# Fitting a nanobody to an iron chaperone

A protein surface that mixes charged groups, aromatic rings and exposed backbone poses a chemical problem: a binder must cover the nonpolar parts while compensating the polar ones for the water they lose. The target here, an iron chaperone from Aeromicrobium, has such a surface. Every structure and outcome below is a computational prediction, with no experiment behind it.

Target sequence: MTERFETVDEYIASFPSEVQVILEEVRSTIKAAIPGSGETIRYQMPCATLGDRYLIHYAGWKKHVGLYPVPVAGADLEPEIAPLRSDTDTVKLMYDRPVPRELLARIVQFIAAKR

Starting nanobody: QVQLQESGGGLVMTGGSLRLSCAVSGRTLSEYDFAWFRQAPGKEREFVSGMMGFPGITYSADSVKDRFTISRDKTKNTVYLQMNSLKPEDTAVYYCAAKDPFIIGNPRDPSDYDYWGQGTQVTVSS

Predicted structure:
């Protein structure tokens, strides 16, 4: 059971520089999509918050950033999410592709509205 | 609404084992974080062991972490507490509790949990 990051800055700094750039892009996209949102470390990974609620977690892995959890969305959004889904409620953003900023923003806004 | 019902308590000798069950109805296990709490006579309710519904992480109080294991069976929609190497100080009413995993709080604090079972008595005799 490892901790050991108290802040998102510390978490991101633990990765290789090319992954740090991607993680910062995900971080900034989420912040921009949800004005007034905060962040913390939960389950040993970055987590966006709004008010008294956790919204979404993200983590860097060997080949991708994982987003957790992303509930099944409605008919307009889910078809765009589906190609990125891994199993149940996980979304993978592969490092070898640009961060899909507009889609990520829509995902986070959907989650925030649902919470 | 989620409803919780504990079972499996009883009288056991020091060094023995018991397995508590928490039957969950109205909702599935993945929708909630779960924990076991216990309350001995004259004491406050204290955290025993917890399970995050996502991503399935478990954790326990230091006093029980090598002896008690929380687990679940999605097919039976049930949370378990396996208690081994029981001691007289483990004597208490054991409660299963559930909370919304997205409300910010302290998962070891009973006040963070909205749904509770009625409890099951565990008595460990010397």
């Amino acid at each position: 059971m490892t901790e050991r990051f108290e802040t998102v800055d510390e978490y991101i700094a633990s990765f290789p520089s090319e992954v740090q750039v991607i993680l910062e892009e995900v971080r900034s996209t989420i912040k921009a999509a949800i004005p007034g949102s905060g962040e913390t470390i939960r389950y040993q990974m970055p987590c966006a918050t709004l008010g008294d609620r956790y919204l979404i977690h993200y983590a860097g892995w060997k080949k991708h950033v994982g987003l957790y959890p992303v509930p099944v969305a409605g008919a307009d959004l889910e078809p765009e999410i589906a190609p990125l889904r891994s199993d149940t409620d996980t979304v993978k953003l592969m490092y070898d592709r640009p961060v899909p900023r507009e889609l990520l923003a829509r995902i986070v806004q959907f989650i925030a509205a649902k919470r | 609404q989620v409803q919780l019902q504990e079972s499996g308590g009883g009288l056991v000798m020091t060094g023995g084992s018991l397995r508590l069950s928490c039957a969950v109805s109205g909702r599935t296990l993945s929708e909630y974080d779960f924990a076991w709490f216990r309350q001995a006579p004259g004491k406050e309710r204290e955290f025993v062991s917890g399970m995050m519904g996502f991503p399935g992480i478990t954790y326990s109080a230091d006093s029980v972490k090598d002896r008690f294991t929380i687990s679940r069976d999605k097919t039976k929609n049930t949370v378990y507490l396996q208690m081994n190497s029981l001691k007289p100080e483990d004597t208490a009413v054991y409660y299963c509790a559930a909370k919304d995993p997205f409300i910010i709080g302290n998962p070891r604090d009973p006040s963070d949990y909205d749904y509770w079972g009625q409890g099951t008595q565990v008595t460990v005799s010397s």

Numbering runs sequentially along each chain, without an antibody scheme. All replacements are in the binder, whose recognition loops are CDR1, CDR2 and CDR3. Each trial starts from the best design so far, called the current lead, and is compared with it.

## The CDR2 and CDR3 contact surface

Trial 1. The starting design has no reliable placement on the target, so its contacts are unknown. What do P55G and Y59L in CDR2, with I104K in CDR3, do?

Result: The modelled interface improves, and this variant becomes the current lead. Binder K104 lies against target T49, D52, R53 and Y54, hydrogen bonds to the backbone of G51, and pairs its own backbone with that of D52. Binder L59 rests on target Y43 and Q44, while G55 grazes target Y68, D89 and T90. Lysine's long stem and polar tip plausibly suit this mixed patch, though the replacements share the credit.

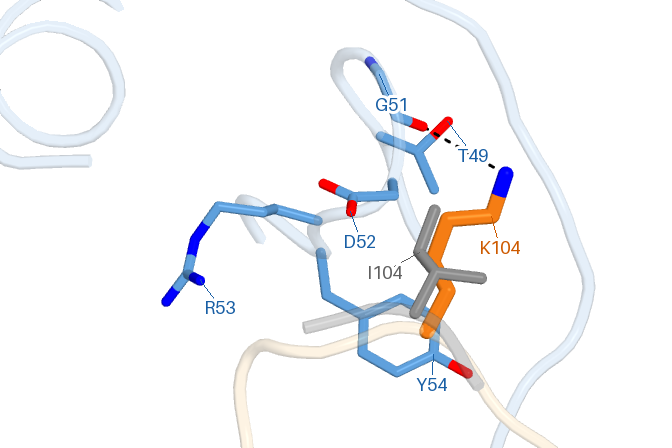
I104K beside target T49, G51, D52, R53 and Y54, with the old side chain gray, the new one orange and target residues blue. These views use one predicted model apiece and draw its polar contacts as dashes; the text goes by what most predictions agree on, which may be fewer bonds.

Trial 2. Binder M52 contacts target Y43, M45 and H57; F102 touches target P69 and R115 and pairs backbones with Y54; K104 covers the patch around target D52. How do M52Q, F102Y and K104Y fare?

Result: They are computed to be strongly unfavorable, leaving no dependable binding geometry. A more polar side chain at 52 or the loss of lysine's flexible reach could be responsible.

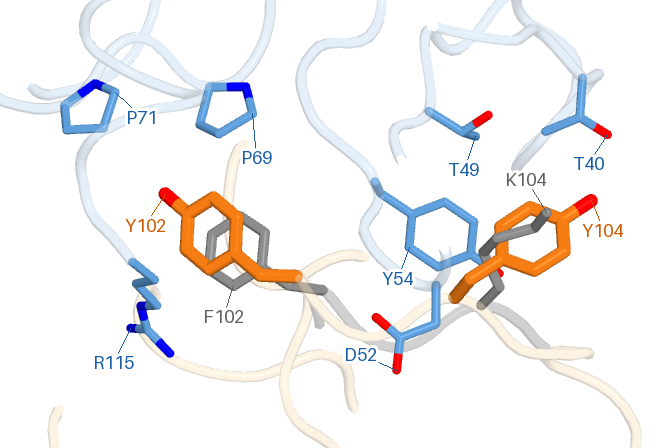
K104Y and F102Y with target T40, T49, D52, Y54, P69, P71 and R115.

Trial 3. Binder G53 skims target D89, F54 sits against target H57, Y68, P69 and D89, and P107 meets target Y43. What follows from G53D, F54I and P107A?

Result: The variant underperforms badly in silico and cannot be placed with confidence. The new aspartate may repel target D89, and isoleucine lacks the broad face of a ring.

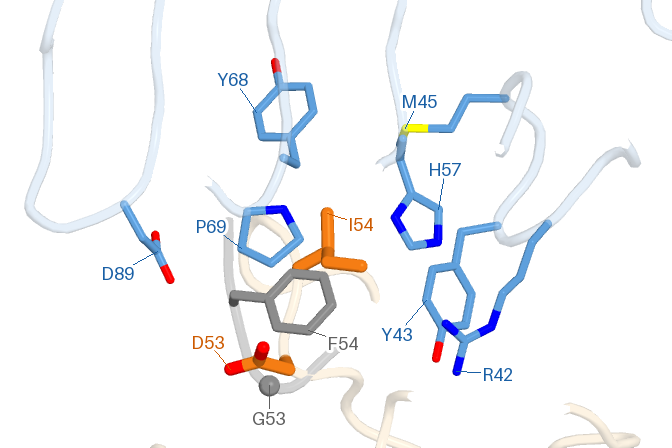
F54I and G53D with target R42, Y43, M45, H57, Y68, P69 and D89.

Trial 4. What if F54W alone enlarges the ring that meets target H57, Y68, P69 and D89?

Result: This is predicted to weaken binding greatly, and no trustworthy arrangement emerges. The larger ring seems hard to accommodate in this version of the binder.

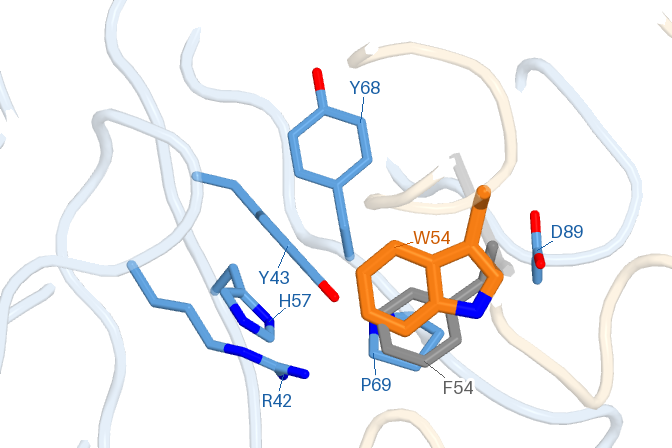
F54W with target R42, Y43, H57, Y68, P69 and D89.

Trial 5. Binder G53 and T58 only brush target D89 and Y43, respectively. What is the effect of G53S with T58S?

Result: The computed outcome is essentially unchanged, so the current lead stays. S53 finds no stable partner, S58 still brushes target Y43, and binder R108 loses a salt bridge to target E3. These contacts may contribute little.

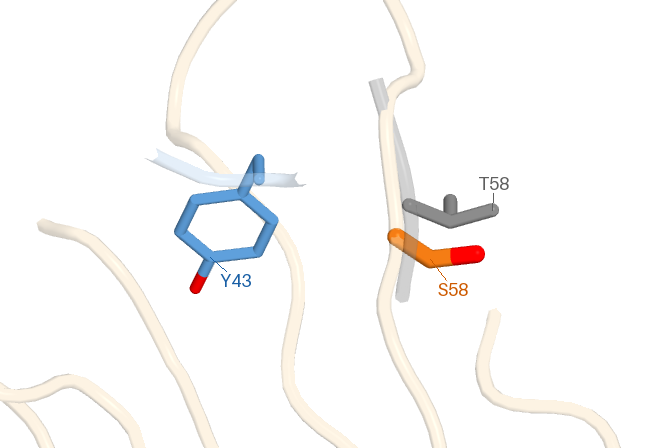
T58S beside target Y43.

Trial 6. Binder F102 touches target P69 and R115 and bonds to the Y54 backbone, while P107 leans on target Y43. What happens with F102I and P107E?

Result: The pair outperforms the current lead in silico and is carried forward. I102 keeps the backbone bond and lies against target R53 and R115. E107 retains contact with target Y43 and adds a hydrogen bond to its backbone. These gains may outweigh the loss of binder F54's contacts with target H57 and Y68.

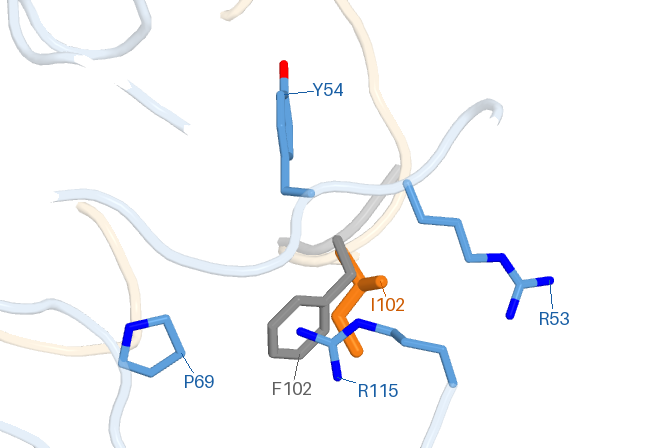
F102I with target R53, Y54, P69 and R115.

## Around target Y43 and R53

Trial 7. Binder L59 now touches target M1, Y43 and Q44, and binder R108 also reaches M1. How does the design respond to L59E and R108F?

Result: The modelled interface deteriorates. E59 retains only target Y43, and F108 scarcely reaches target R4. Reduced packing at this edge is a plausible cause.

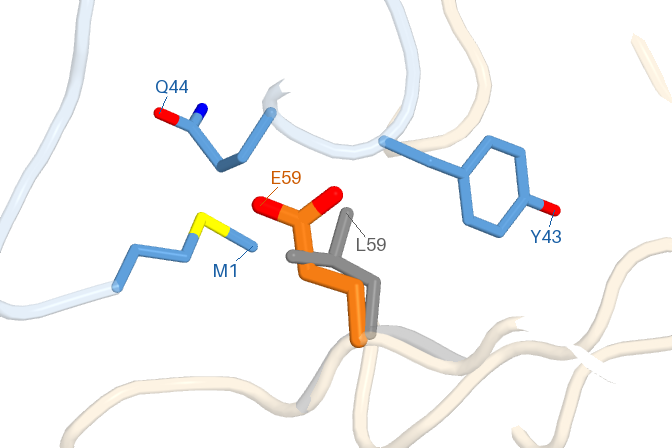
L59E with target M1, Y43 and Q44.

Trial 8. Binder I103 rests on target R53, while E107 contacts target Y43 and bonds to its backbone. What comes of I103W and E107F?

Result: Binding is predicted to weaken sharply, and the binder's position becomes uncertain. Phenylalanine cannot reproduce glutamate's side-chain hydrogen bond, and either new ring might crowd the loop.

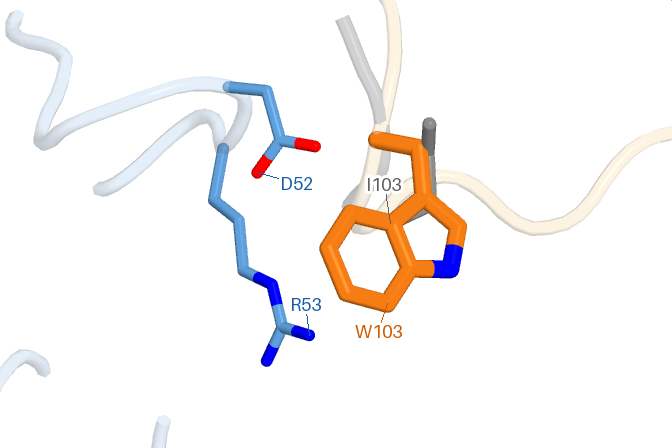
I103W with target D52 and R53, the variant superimposed on the earlier design's pose.

Trial 9. Binder G50 lightly touches target Y43, and I103 lies on target R53. What do G50R and I103V change?

Result: The combination is computed to be highly unfavorable. R50 packs against target Y43 and hydrogen bonds to it, but brings positive charge near target R42. V103 merely grazes target D52, R53 and Y54. Binder M52 gains a backbone bond to target Y43 but leaves M45, and binder E107 loses its packing on Y43. Repulsion and poorer packing probably outweigh the added bonds.

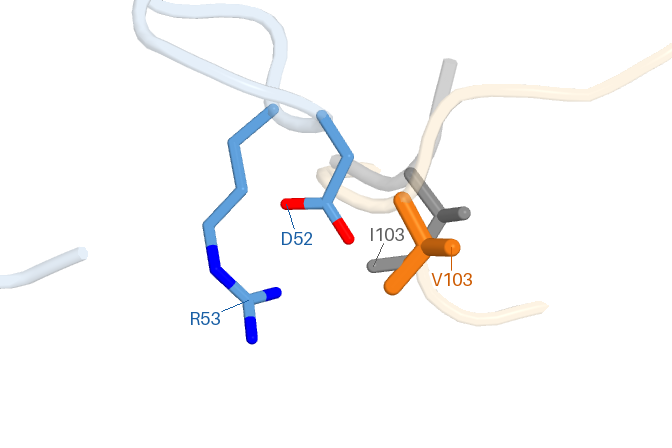
I103V with target D52 and R53.

## CDR3 along target D52 to Y54

Trial 10. Binder D33 forms a salt bridge with target R42, I102 contacts target R53 and R115, and both I102 and G105 bond through their backbones to target Y54. How do D33E, I102Q and G105Y compare?

Result: The modelled interface deteriorates markedly, although the bridge and those backbone bonds survive. Q102 touches and hydrogen bonds to target R115 but leaves R53. Binder F54 gains target Y68 and binder I57 gains target W61, while M52 loses target M45. The lost packing may matter, but the contacts do not explain so large a decline.

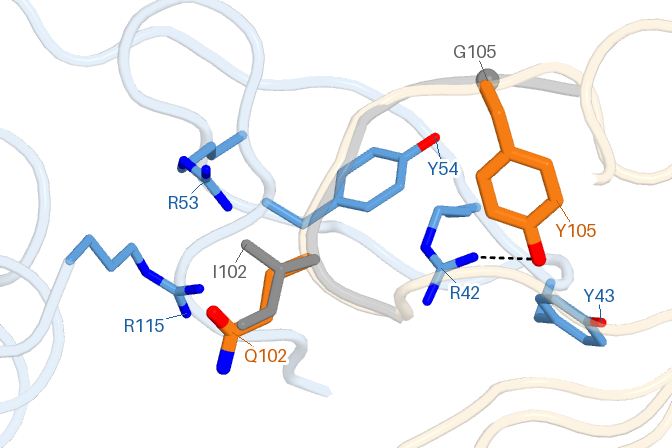
I102Q and G105Y with target R42, Y43, R53, Y54 and R115.

Trial 11. Binder L59 meets target M1, Y43 and Q44, while I102 and K104 both touch target R53 and pair with the neighboring backbone. Where do L59G, I102L and K104F take the design?

Result: It underperforms in silico by a wide margin. Backbone pairing persists, but neither L102 nor F104 packs against target R53, and G59 hardly reaches target Y43. Binder F54 regains target H57 and Y68, I57 loses target Y68, and R108 approaches the like-charged target R4. Side-chain shape appears to matter beyond simple hydrophobicity.

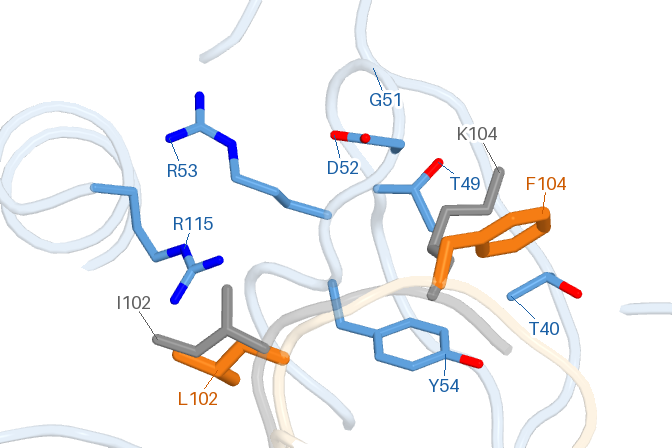
K104F and I102L with target T40, T49, G51, D52, R53, Y54 and R115.

Trial 12. Binder P101 brushes target R42 and Y54, I102 contacts target R53 and R115, and K104 spans target T49 and D52 to Y54. What about P101A, I102N and K104L?

Result: Together they are predicted to weaken binding. A101 gains a backbone bond to target R42, but N102 keeps only its backbone pairing and L104 misses target T49. Binder F54 again reaches target H57, and R108 nears target R4. Backbone bonds seem to need side-chain packing around them.

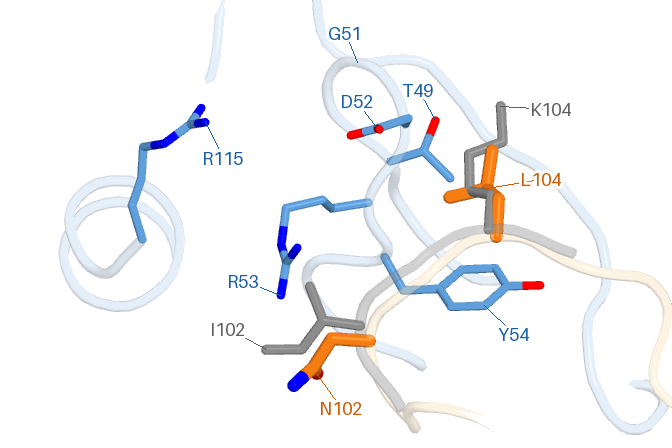
K104L and I102N with target T49, G51, D52, R53, Y54 and R115.

Trial 13. The backbone of binder G105 hydrogen bonds to target Y54. What does G105S do alone?

Result: The replacement is computed to be unfavorable. S105 has no lasting contact, and binder I102 loses target R53, R115 and its backbone bond to Y54. Binder D33 gains target Y43, and F54 gains target Y54 and H57. The loop probably shifts, though size alone cannot explain this, since Y105 keeps its backbone bond in trial 10.

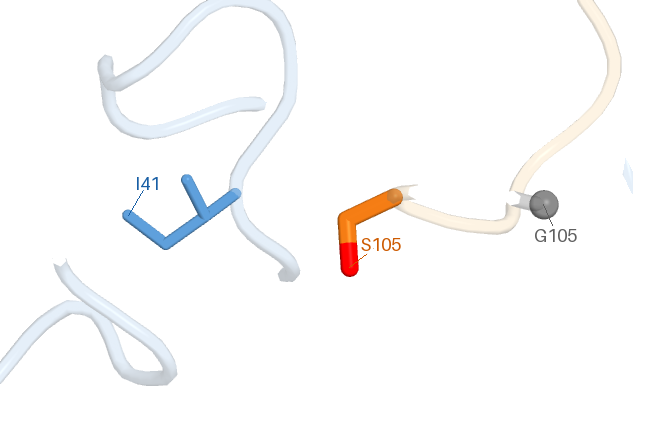
G105S with target I41, the old binder superimposed on the new pose.

## CDR2 and CDR1 at the target's aromatic patch

Trial 14. Binder I57 lies against target Y43, M45 and Y68. What happens when I57L moves the side chain's branch point?

Result: Predicted binding stays about level, and I57 is retained. Leucine keeps target M45 and Y68 but loses Y43, suggesting some tolerance in shape here.

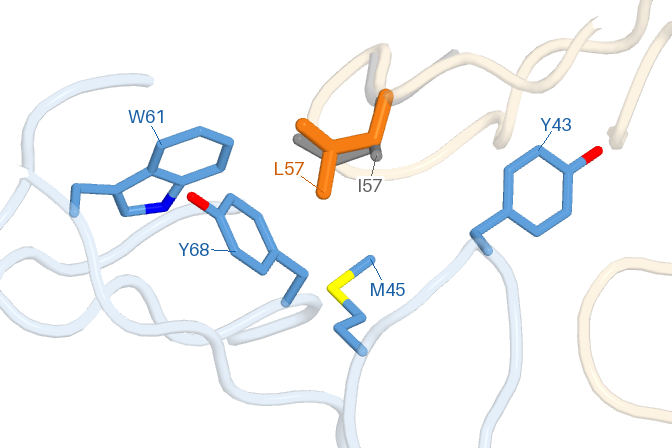
I57L with target Y43, M45, W61 and Y68.

Trial 15. In the current lead, binder F54 packs only against target P69. How does F54W fare in this setting?

Result: It is predicted to strengthen binding and is kept. W54 reaches target H57 as well as P69. The same replacement is strongly unfavorable in trial 4, and the backgrounds differ only by F102I and P107E. Those CDR3 changes may seat the binder differently, leaving room for the larger ring.

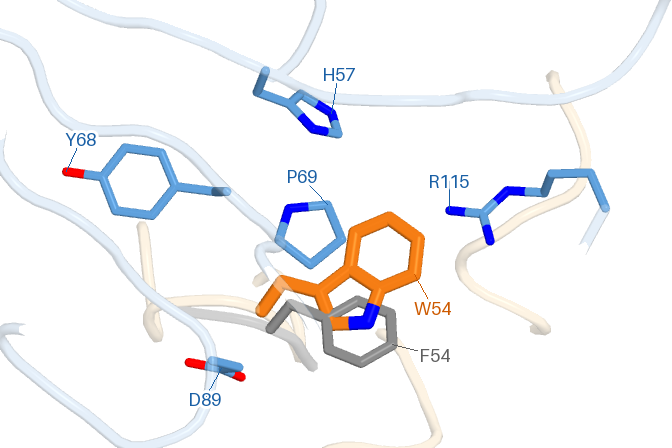
F54W with target H57, Y68, P69, D89 and R115.

Trial 16. Binder F34 and G53 make glancing contact with target Y43 and D89, respectively. What do F34M and G53A bring?

Result: The modelled interface improves, and both are adopted. Their own contacts remain faint, but binder W54 gains packing on target D89, and P101 gains a backbone bond to target R42. The effect is probably indirect, through loop shape, and cannot be assigned to either replacement.

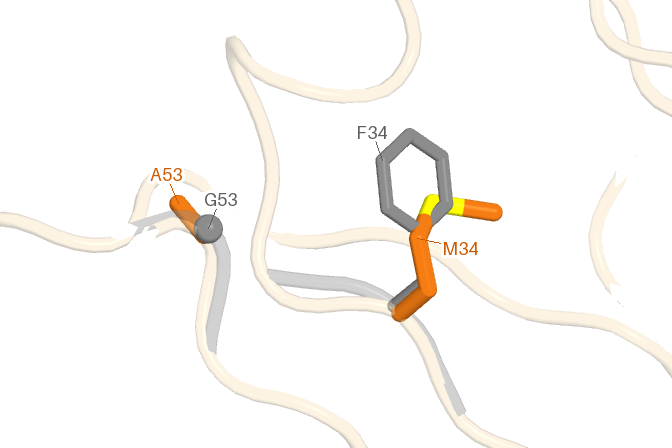
F34M and G53A, with no target residue near enough to be drawn.

## The whole interface

The best design overall comes from trial 16. It carries F34M, G53A, F54W, P55G, Y59L, F102I, I104K and P107E, far outperforms the start in silico, and has a confidently predicted interface.

Final nanobody: QVQLQESGGGLVMTGGSLRLSCAVSGRTLSEYDMAWFRQAPGKEREFVSGMMAWGGITLSADSVKDRFTISRDKTKNTVYLQMNSLKPEDTAVYYCAAKDPIIKGNERDPSDYDYWGQGTQVTVSS

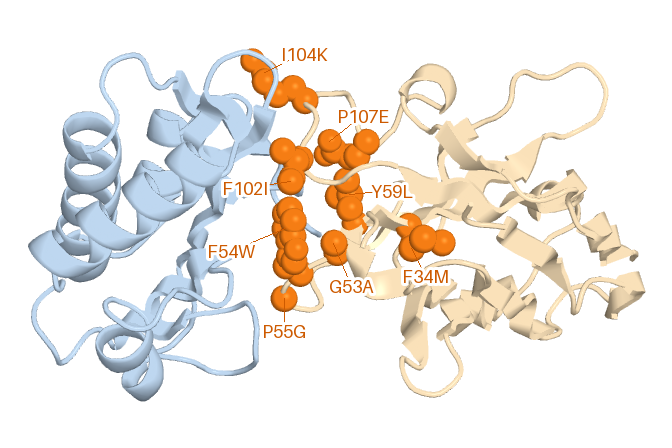
The final complex, with the target pale blue, the binder pale orange and side chains that differ from the start as orange spheres.

The predictions favor a CDR3 whose backbone bonds to target D52 and Y54, supported by side chains that cover target R53: isoleucines at binder 102 and 103 and lysine at 104, followed by glycine at 105. They also favor glutamate at 107, bonding to the backbone of target Y43, and retain an acidic D33 opposite target R42.

In CDR2, the favored side chains are largely nonpolar: M52 and a branched residue at 57 against target M45 and nearby rings, and L59 on target Y43. Tryptophan at 54 covers target H57, Y68, P69 and D89, but is favored only with I102 and E107 present.

The predictions argue against serine at 105. Less firmly, because these replacements come in groups, they discourage amides at 52 or 102, aromatic rings at 103, 104 or 107, stripping away the packing at 59, and adding like charges beside target R42 or D89.